The target was the fibronectin type-III domain of mouse receptor-type tyrosine-protein phosphatase delta: QPLNFKAEPESETSILLSWTPPRSDTIASYELVYRDGDQGEEQRITIEPGTSYRLQGLKPNSLYYFRLSARSPQGLGASTAEISARTMQS

The starting antibody Fv, with heavy chain (HC) and light chain (LC) each numbered sequentially, was: VH: QVQLVQSGAEVKKPGASVKVSCKASGYTFTNFAMHWVRQAPGQGLEWIGYISESSGGTYYNQKFKNRVTMTRDTSTSTAYMELSRLRSEDTAVYYCAREIPGTGKSSPRLDIWGQGTTLTVSS VL: DIQMTQSPSSLSASVGDRVTITCKASQSLRFFSINYLNWYQQKPGKAPKLLIYAASSLQSGVPSRFSGSGSGTDFTLTISPVQAEDFATYYCQQDYSVLGTFGAGTKLELK

This is the structural model for those sequences.
Amino acid sequence: QPLNFKAEPESETSILLSWTPPRSDTIASYELVYRDGDQGEEQRITIEPGTSYRLQGLKPNSLYYFRLSARSPQGLGASTAEISARTMQS
Amino acid sequence: QVQLVQSGAEVKKPGASVKVSCKASGYTFTNFAMHWVRQAPGQGLEWIGYISESSGGTYYNQKFKNRVTMTRDTSTSTAYMELSRLRSEDTAVYYCAREIPGTGKSSPRLDIWGQGTTLTVSS
Amino acid sequence: DIQMTQSPSSLSASVGDRVTITCKASQSLRFFSINYLNWYQQKPGKAPKLLIYAASSLQSGVPSRFSGSGSGTDFTLTISPVQAEDFATYYCQQDYSVLGTFGAGTKLELK
């Protein structure tokens, strides 16, 4: 699983996610799952290999929850623990 | 219209190399990844690997890792697959296919395929 | 590696029949609510064509007589009613891992 997964509010509509890739030598993509609040539907995004992702198009002043998994030849690895961040107020 | 047009048929001897091209049109090339899949005569589909069109990052089926190289030229919207040290069992049709990444409730999938390039490897 | 087992390897049907094709994965293809399983149709001499993605979602332009179901490790493609143009080979494919593993295929033939 990715290490040191963090979410930082960046604007009223964006949150910057960052992580350290797992030690495995081959990560082809990441799968980000997030939701708006306790009752929001889960949304999923496939992310190219890297160490950060800017999630845009979010609602202002809203709490989001995130999990991240790496995709490899063995499949999707264990997801990170759930973390959260709130977008800034407009 | 979105399409992938592959280079023509190849005949090679064992030990040689082949480089197949796949030219994309009708979409923004760097927004997607390209997969390569082959099919030996009378057999099923076998995944070879993929390349990110934007970053050039690659991932190969371990079966082919030391013999396959995938590249792309973003200026011509063309992906390439080179297979070296050819054997008779490499005789197959080779396809390129575009991956649409998953978003929301959708999954990654190969929505557009090239017409195929026939490779014959014989002594 | 994830193994994909399709059954049957071939079957015969008449126009108008309901047919089902199964695909079993050696491990779950489910990540949260999404199943990473696609179905393709291939006619002789042609490239494969995407029919179903995410186990049950119909690709644009594909007739509604095709449907997909299942979750986790067990998946089904249903064609009802079979039309003359549906005689072809069908493949399932997992994209839960980056290997893009395909099943061995199921050939649907005219009875």

All structures and binding effects described here were predicted by computation, and none was measured in a laboratory.

## Variant 1: HC S52A

HC S52A removed a hydroxyl from CDR-H2. The serine's contacts were unknown, because the starting design could not be placed reliably on the target.

The variant ranked better and became the best design so far. HC A52 only grazed target E48, too little contact to explain the gain.

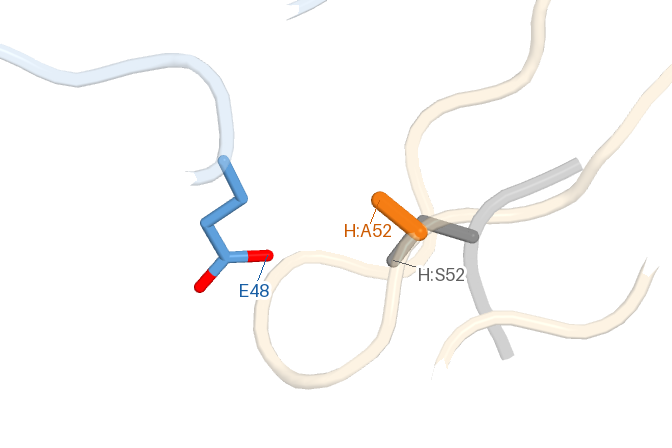
HC S52A near target E48, with the old side chain in gray, the new one in orange and the target in blue. Dashes in these pictures mark polar contacts in a single prediction; some don't hold up in repeat predictions, and the text doesn't count them.

## Variant 2: HC G102A

HC G102A added a methyl group in CDR-H3, where the glycine backbone had hydrogen-bonded to target T46.

The result was a predicted gain, and the change was kept. The alanine preserved those bonds and packed against target R44, whose hydrogen bond switched from the backbone of HC S106 to that of LC F31. HC S55 also gained a bond to target E48. The methyl probably added packing while steadying the loop.

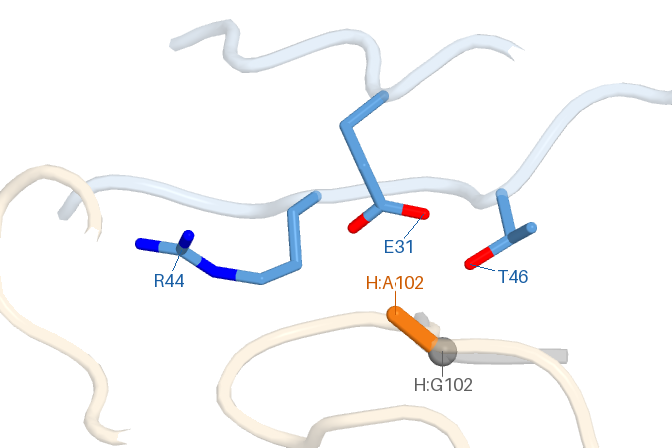
HC G102A with target E31, R44 and T46.

## Variant 3: HC G104A

Farther along CDR-H3, HC G104A replaced a glycine that bonded backbone to backbone with target R44.

This variant was far less likely to bind, by the model, and was dropped. It had no dependable placement. The close backbone pairing may have required a conformation or a clearance that only glycine allowed.

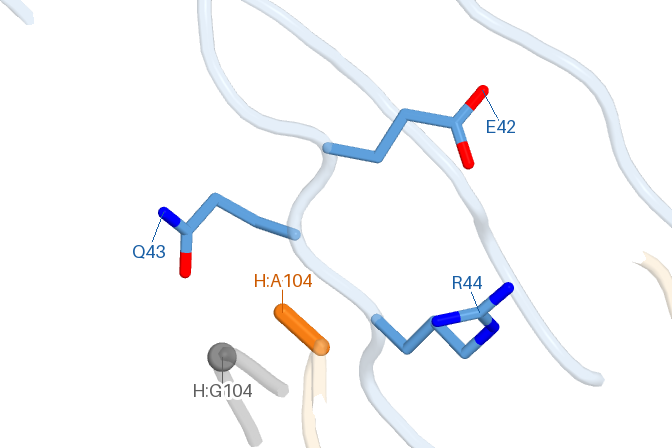
HC G104A with target E42, Q43 and R44.

## Variant 4: LC F31K

LC F31K put lysine into CDR-L1. The phenylalanine had rested against target E31, V33, S69 and L76, with its backbone bonded to target R44.

A large predicted loss followed, so phenylalanine stayed. No reliable complex emerged, but a flexible, charged chain was probably a poor substitute for a ring covering valine and leucine.

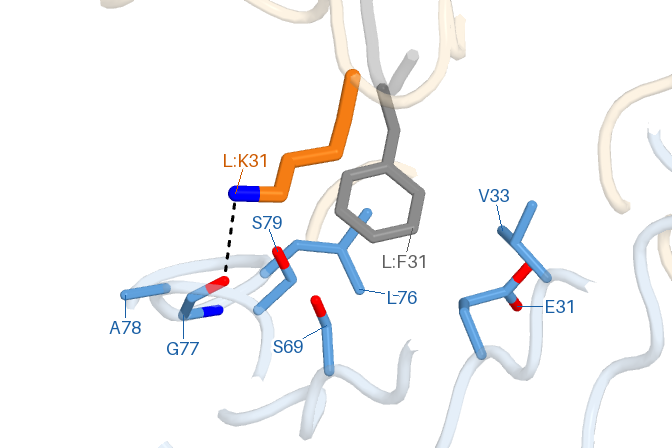
LC F31K with target E31, V33, S69 and L76.

## Variant 5: LC F32K

LC F32K changed the neighboring phenylalanine, which lay against target V33, E42 and R67.

The variant ranked far worse than the best design so far and was set aside. Its contacts could not be assigned with confidence. Lysine presumably gave up the ring's packing and may have brought positive charge too near target R67.

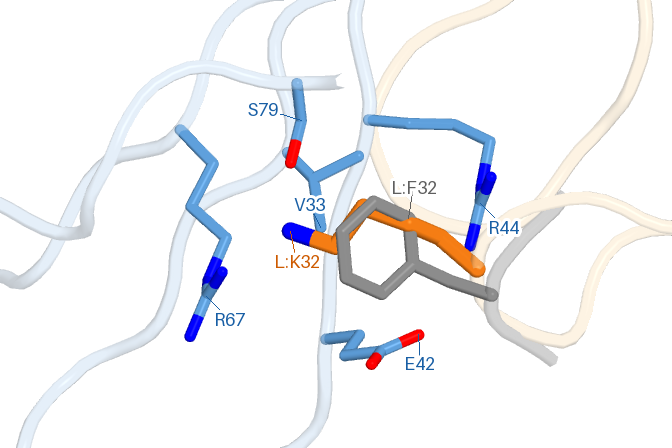
LC F32K laid onto the earlier design's pose, with target V33, E42 and R67.

## Variant 6: LC S97H

In CDR-L3, LC S97H enlarged a serine that touched target P73 and bonded through its backbone to target R71.

The histidine variant was predicted to bind far worse and was not kept. Its position on the target was uncertain. One plausible cause was that the ring could not fit beside the proline without displacing the loop.

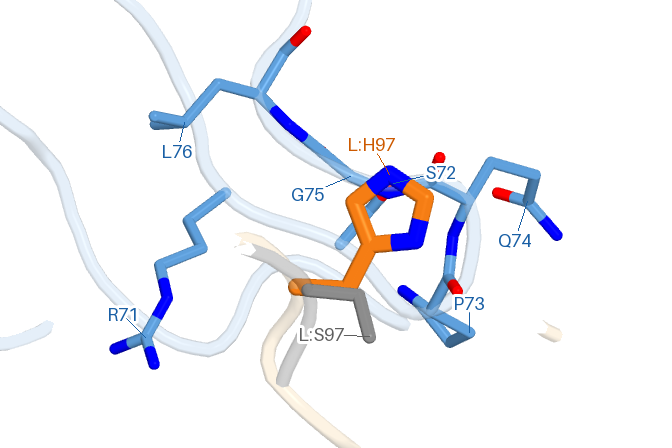
LC S97H laid onto the earlier design's pose, with target R71, S72 and P73.

## Variant 7: LC F31S

LC F31S put a small polar side chain in place of the CDR-L1 ring that covered target E31, V33, S69 and L76.

It ranked far worse and was discarded, with no trustworthy structure to inspect. Since neutral serine and charged lysine both fared badly, loss of the large hydrophobic ring was the likeliest shared cause.

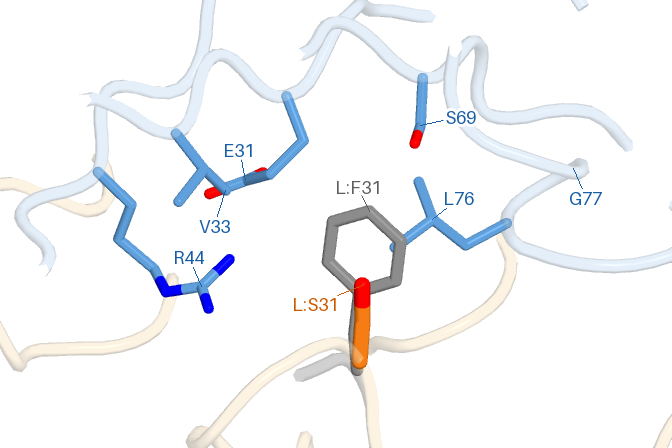
LC F31S with target E31, V33, R44, S69 and L76.

## Variant 8: HC Y59N

HC Y59N shortened a CDR-H2 residue whose ring had contacted target I27, A28 and P49.

The predicted loss was large, and tyrosine was retained. The model could not settle on a binding arrangement. Asparagine was probably too short and polar to cover this nonpolar patch.

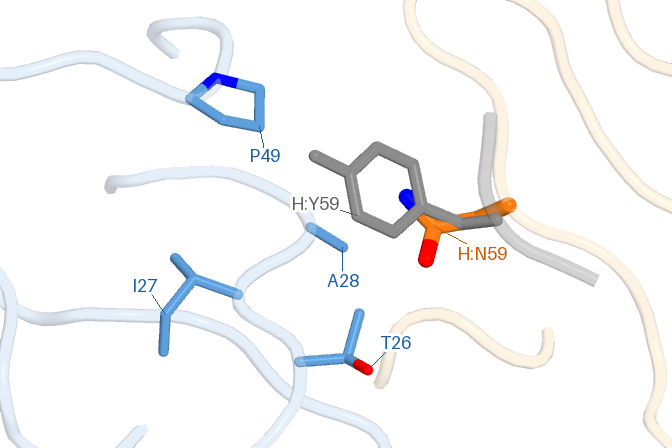
HC Y59N with target T26, I27, A28 and P49.

## Variant 9: HC E99Y

HC E99Y exchanged an acid for an aromatic residue in CDR-H3. The glutamate had made only marginal contact with target R71.

This variant was predicted to bind better and became the best design so far. The tyrosine leaned on target T46, while LC Y36 gained packing against target R44 and the LC S33 backbone bonded to target E42. A ring apparently offered more here than a charge without a close partner.

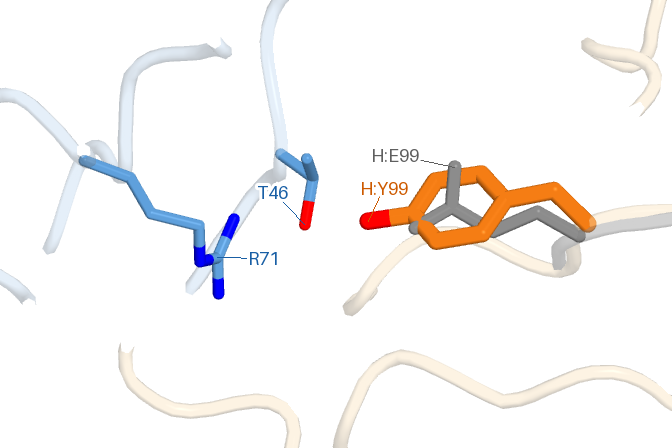
HC E99Y with target T46 and R71.

## Variant 10: HC A102G

HC A102G restored the original CDR-H3 glycine, now alongside HC Y99. The alanine had packed against target R44 and made backbone hydrogen bonds to target T46.

The reversal ranked worse, so alanine stayed. Glycine merely brushed target R44 and I45, and the bonds to target T46 disappeared. CDR-L1 also lost contacts with target E42 and R44, although HC Y99 and HC S106 gained hydrogen bonds. The methyl seemed to help hold both loops against the target.

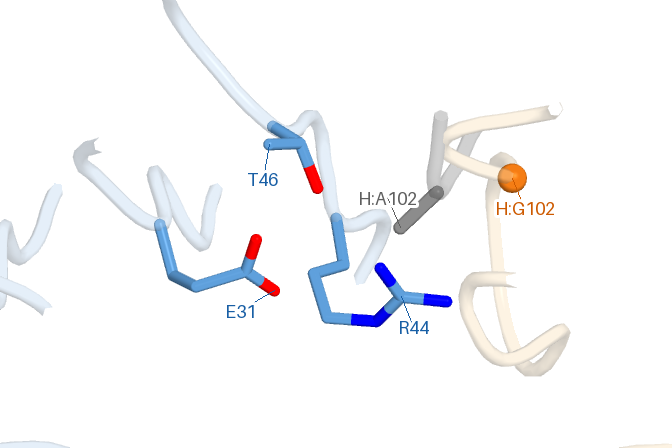
HC A102G with target E31, R44 and T46.

## Variant 11: LC S33G

LC S33G removed a CDR-L1 side chain that hydrogen-bonded to target E42 and R44. The serine backbone had also bonded to that glutamate.

By the model, the variant was less likely to bind, and it was not carried forward. Glycine made no lasting contact. Target R44 lost interactions with HC A102, LC F31 and LC Y36 while finding other backbone partners. The hydroxyl, able to both donate and accept hydrogen bonds, had probably organized this charged patch.

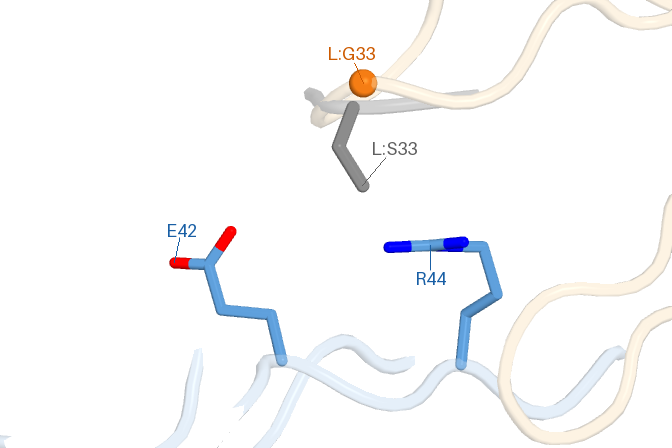
LC S33G with target E42 and R44.

## Variant 12: LC F32Y

LC F32Y added a hydroxyl to the CDR-L1 ring lying against target V33, E42 and R67.

The ranking was essentially unchanged, and phenylalanine remained. Tyrosine kept the packing and hydrogen-bonded to target S79, while LC Y36 lost its bond to target R44. Together with the lysine variant, this suggested that the ring mattered and the hydroxyl brought little net benefit.

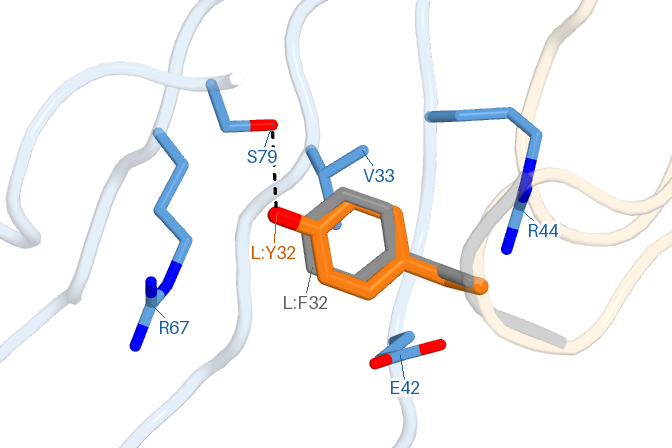
LC F32Y with target V33, E42, R44, R67 and S79.

## Variant 13: HC S55G

HC S55G replaced a CDR-H2 serine that bonded to target E48 through both side chain and backbone.

The outcome was a predicted loss, and serine was kept. Glycine had no stable contact, HC A52 lost touch with target E48, and HC Y59 with target I27. A more flexible CDR-H2 may have mattered as much as the missing hydroxyl.

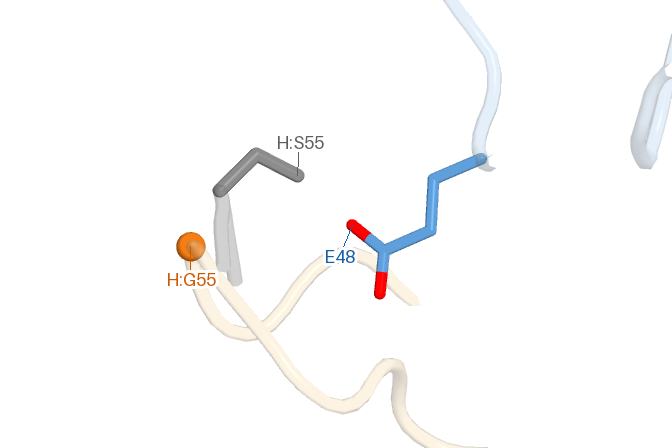
HC S55G with target E48.

## Variant 14: HC E53A

HC E53A removed a CDR-H2 carboxylate that sat close to the like charge of target E48.

The variant was more likely to bind, by the model, and became the best design so far. The HC A53 backbone bonded to target E48, and LC F32 gained contact with target S79. Relief of repulsion probably outweighed the side-chain hydrogen bonds lost from HC S55 to target E48 and from LC Y36 to target R44.

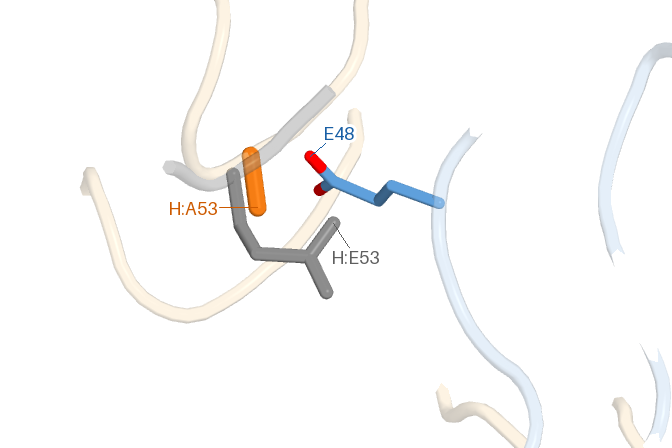
HC E53A with target E48.

## Variant 15: HC A102G

HC A102G was next made in the design carrying HC A53. As before, the CDR-H3 alanine had touched target R44 and bonded to target T46.

This time the predicted loss was large, and alanine was retained. The bonds to target T46 vanished, and the backbones of HC P101, G102 and S106 engaged target R44, which lost its bonds to LC F31 and S33. The flexible loop had apparently rearranged at the light chain's expense, so new hydrogen bonds alone were no sign of improvement.

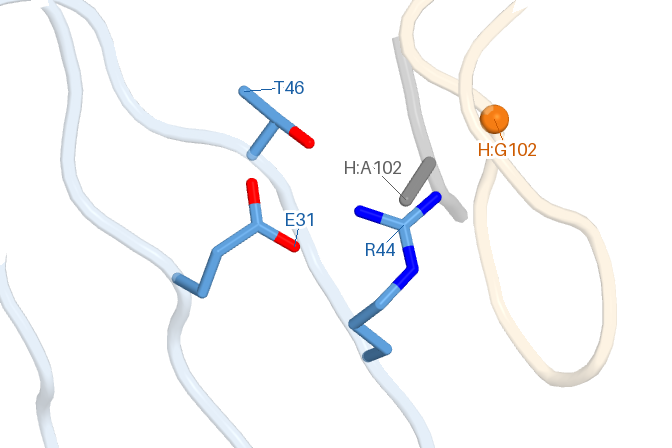
HC A102G with target E31, R44 and T46.

## Variant 16: LC D95S

LC D95S neutralized a CDR-L3 aspartate that held target R71 through a salt bridge and a backbone hydrogen bond.

The variant ranked better, and the change was kept. Serine preserved the backbone bond without the salt bridge, and HC S55 lost its backbone bond to target E48. These contacts did not explain the gain, though the aspartate may have cost more to strip of water than its salt bridge repaid.

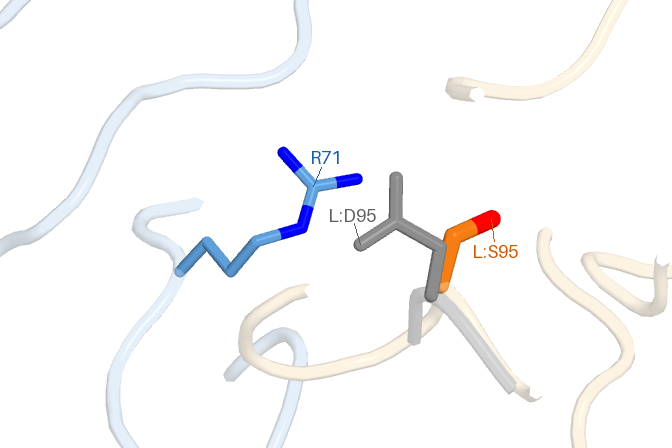
LC D95S with target R71.

## The final design

The best design overall was variant 16, combining HC S52A, E53A, E99Y and G102A with LC D95S. It ranked far better than the start and had a confidently predicted interface.

Its sequence was: VH: QVQLVQSGAEVKKPGASVKVSCKASGYTFTNFAMHWVRQAPGQGLEWIGYIAASSGGTYYNQKFKNRVTMTRDTSTSTAYMELSRLRSEDTAVYYCARYIPATGKSSPRLDIWGQGTTLTVSS VL: DIQMTQSPSSLSASVGDRVTITCKASQSLRFFSINYLNWYQQKPGKAPKLLIYAASSLQSGVPSRFSGSGSGTDFTLTISPVQAEDFATYYCQQSYSVLGTFGAGTKLELK

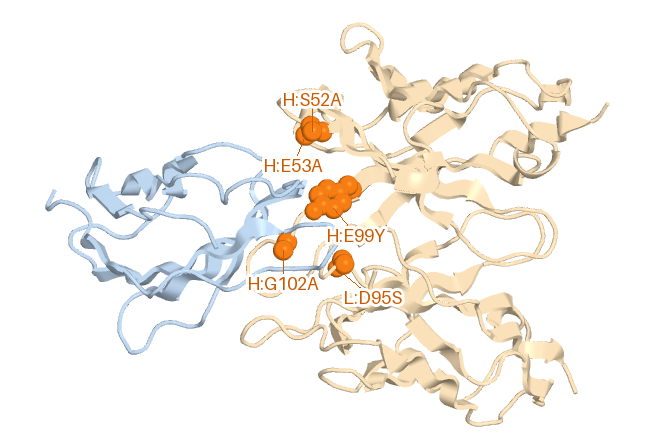
The whole final complex, with the target in pale blue, the binder in pale orange and side chains that differ from the start as orange spheres.

## What the predictions favored

The predictions favored a CDR-H3 backbone paired with the target strand from R44 to T46, with alanine at HC 102 and glycine at HC 104. Tyrosine was preferred to glutamate at HC 99, although it was not among the final contacts. In CDR-L1, they favored phenylalanine at LC 31 and either phenylalanine or tyrosine at LC 32 over the patch around target V33, with serine at LC 33 bridging target E42 and R44.

In CDR-H2, the preference was for tyrosine at HC 59 against target A28, and small neutral residues near target E48: alanine at HC 52 and 53, and serine at HC 55. Serine also suited LC 95 and 97, beside target R71 and P73. Other final contacts went untested, including HC K105 with target E41, LC Y36 with target E31 and R44, and LC Y96 with target L76.

The changes to avoid, by the model, were replacing contact rings with polar or charged side chains, enlarging HC 104 or LC 97, placing an acid beside target E48, and putting glycine at HC 55, HC 102 or LC 33.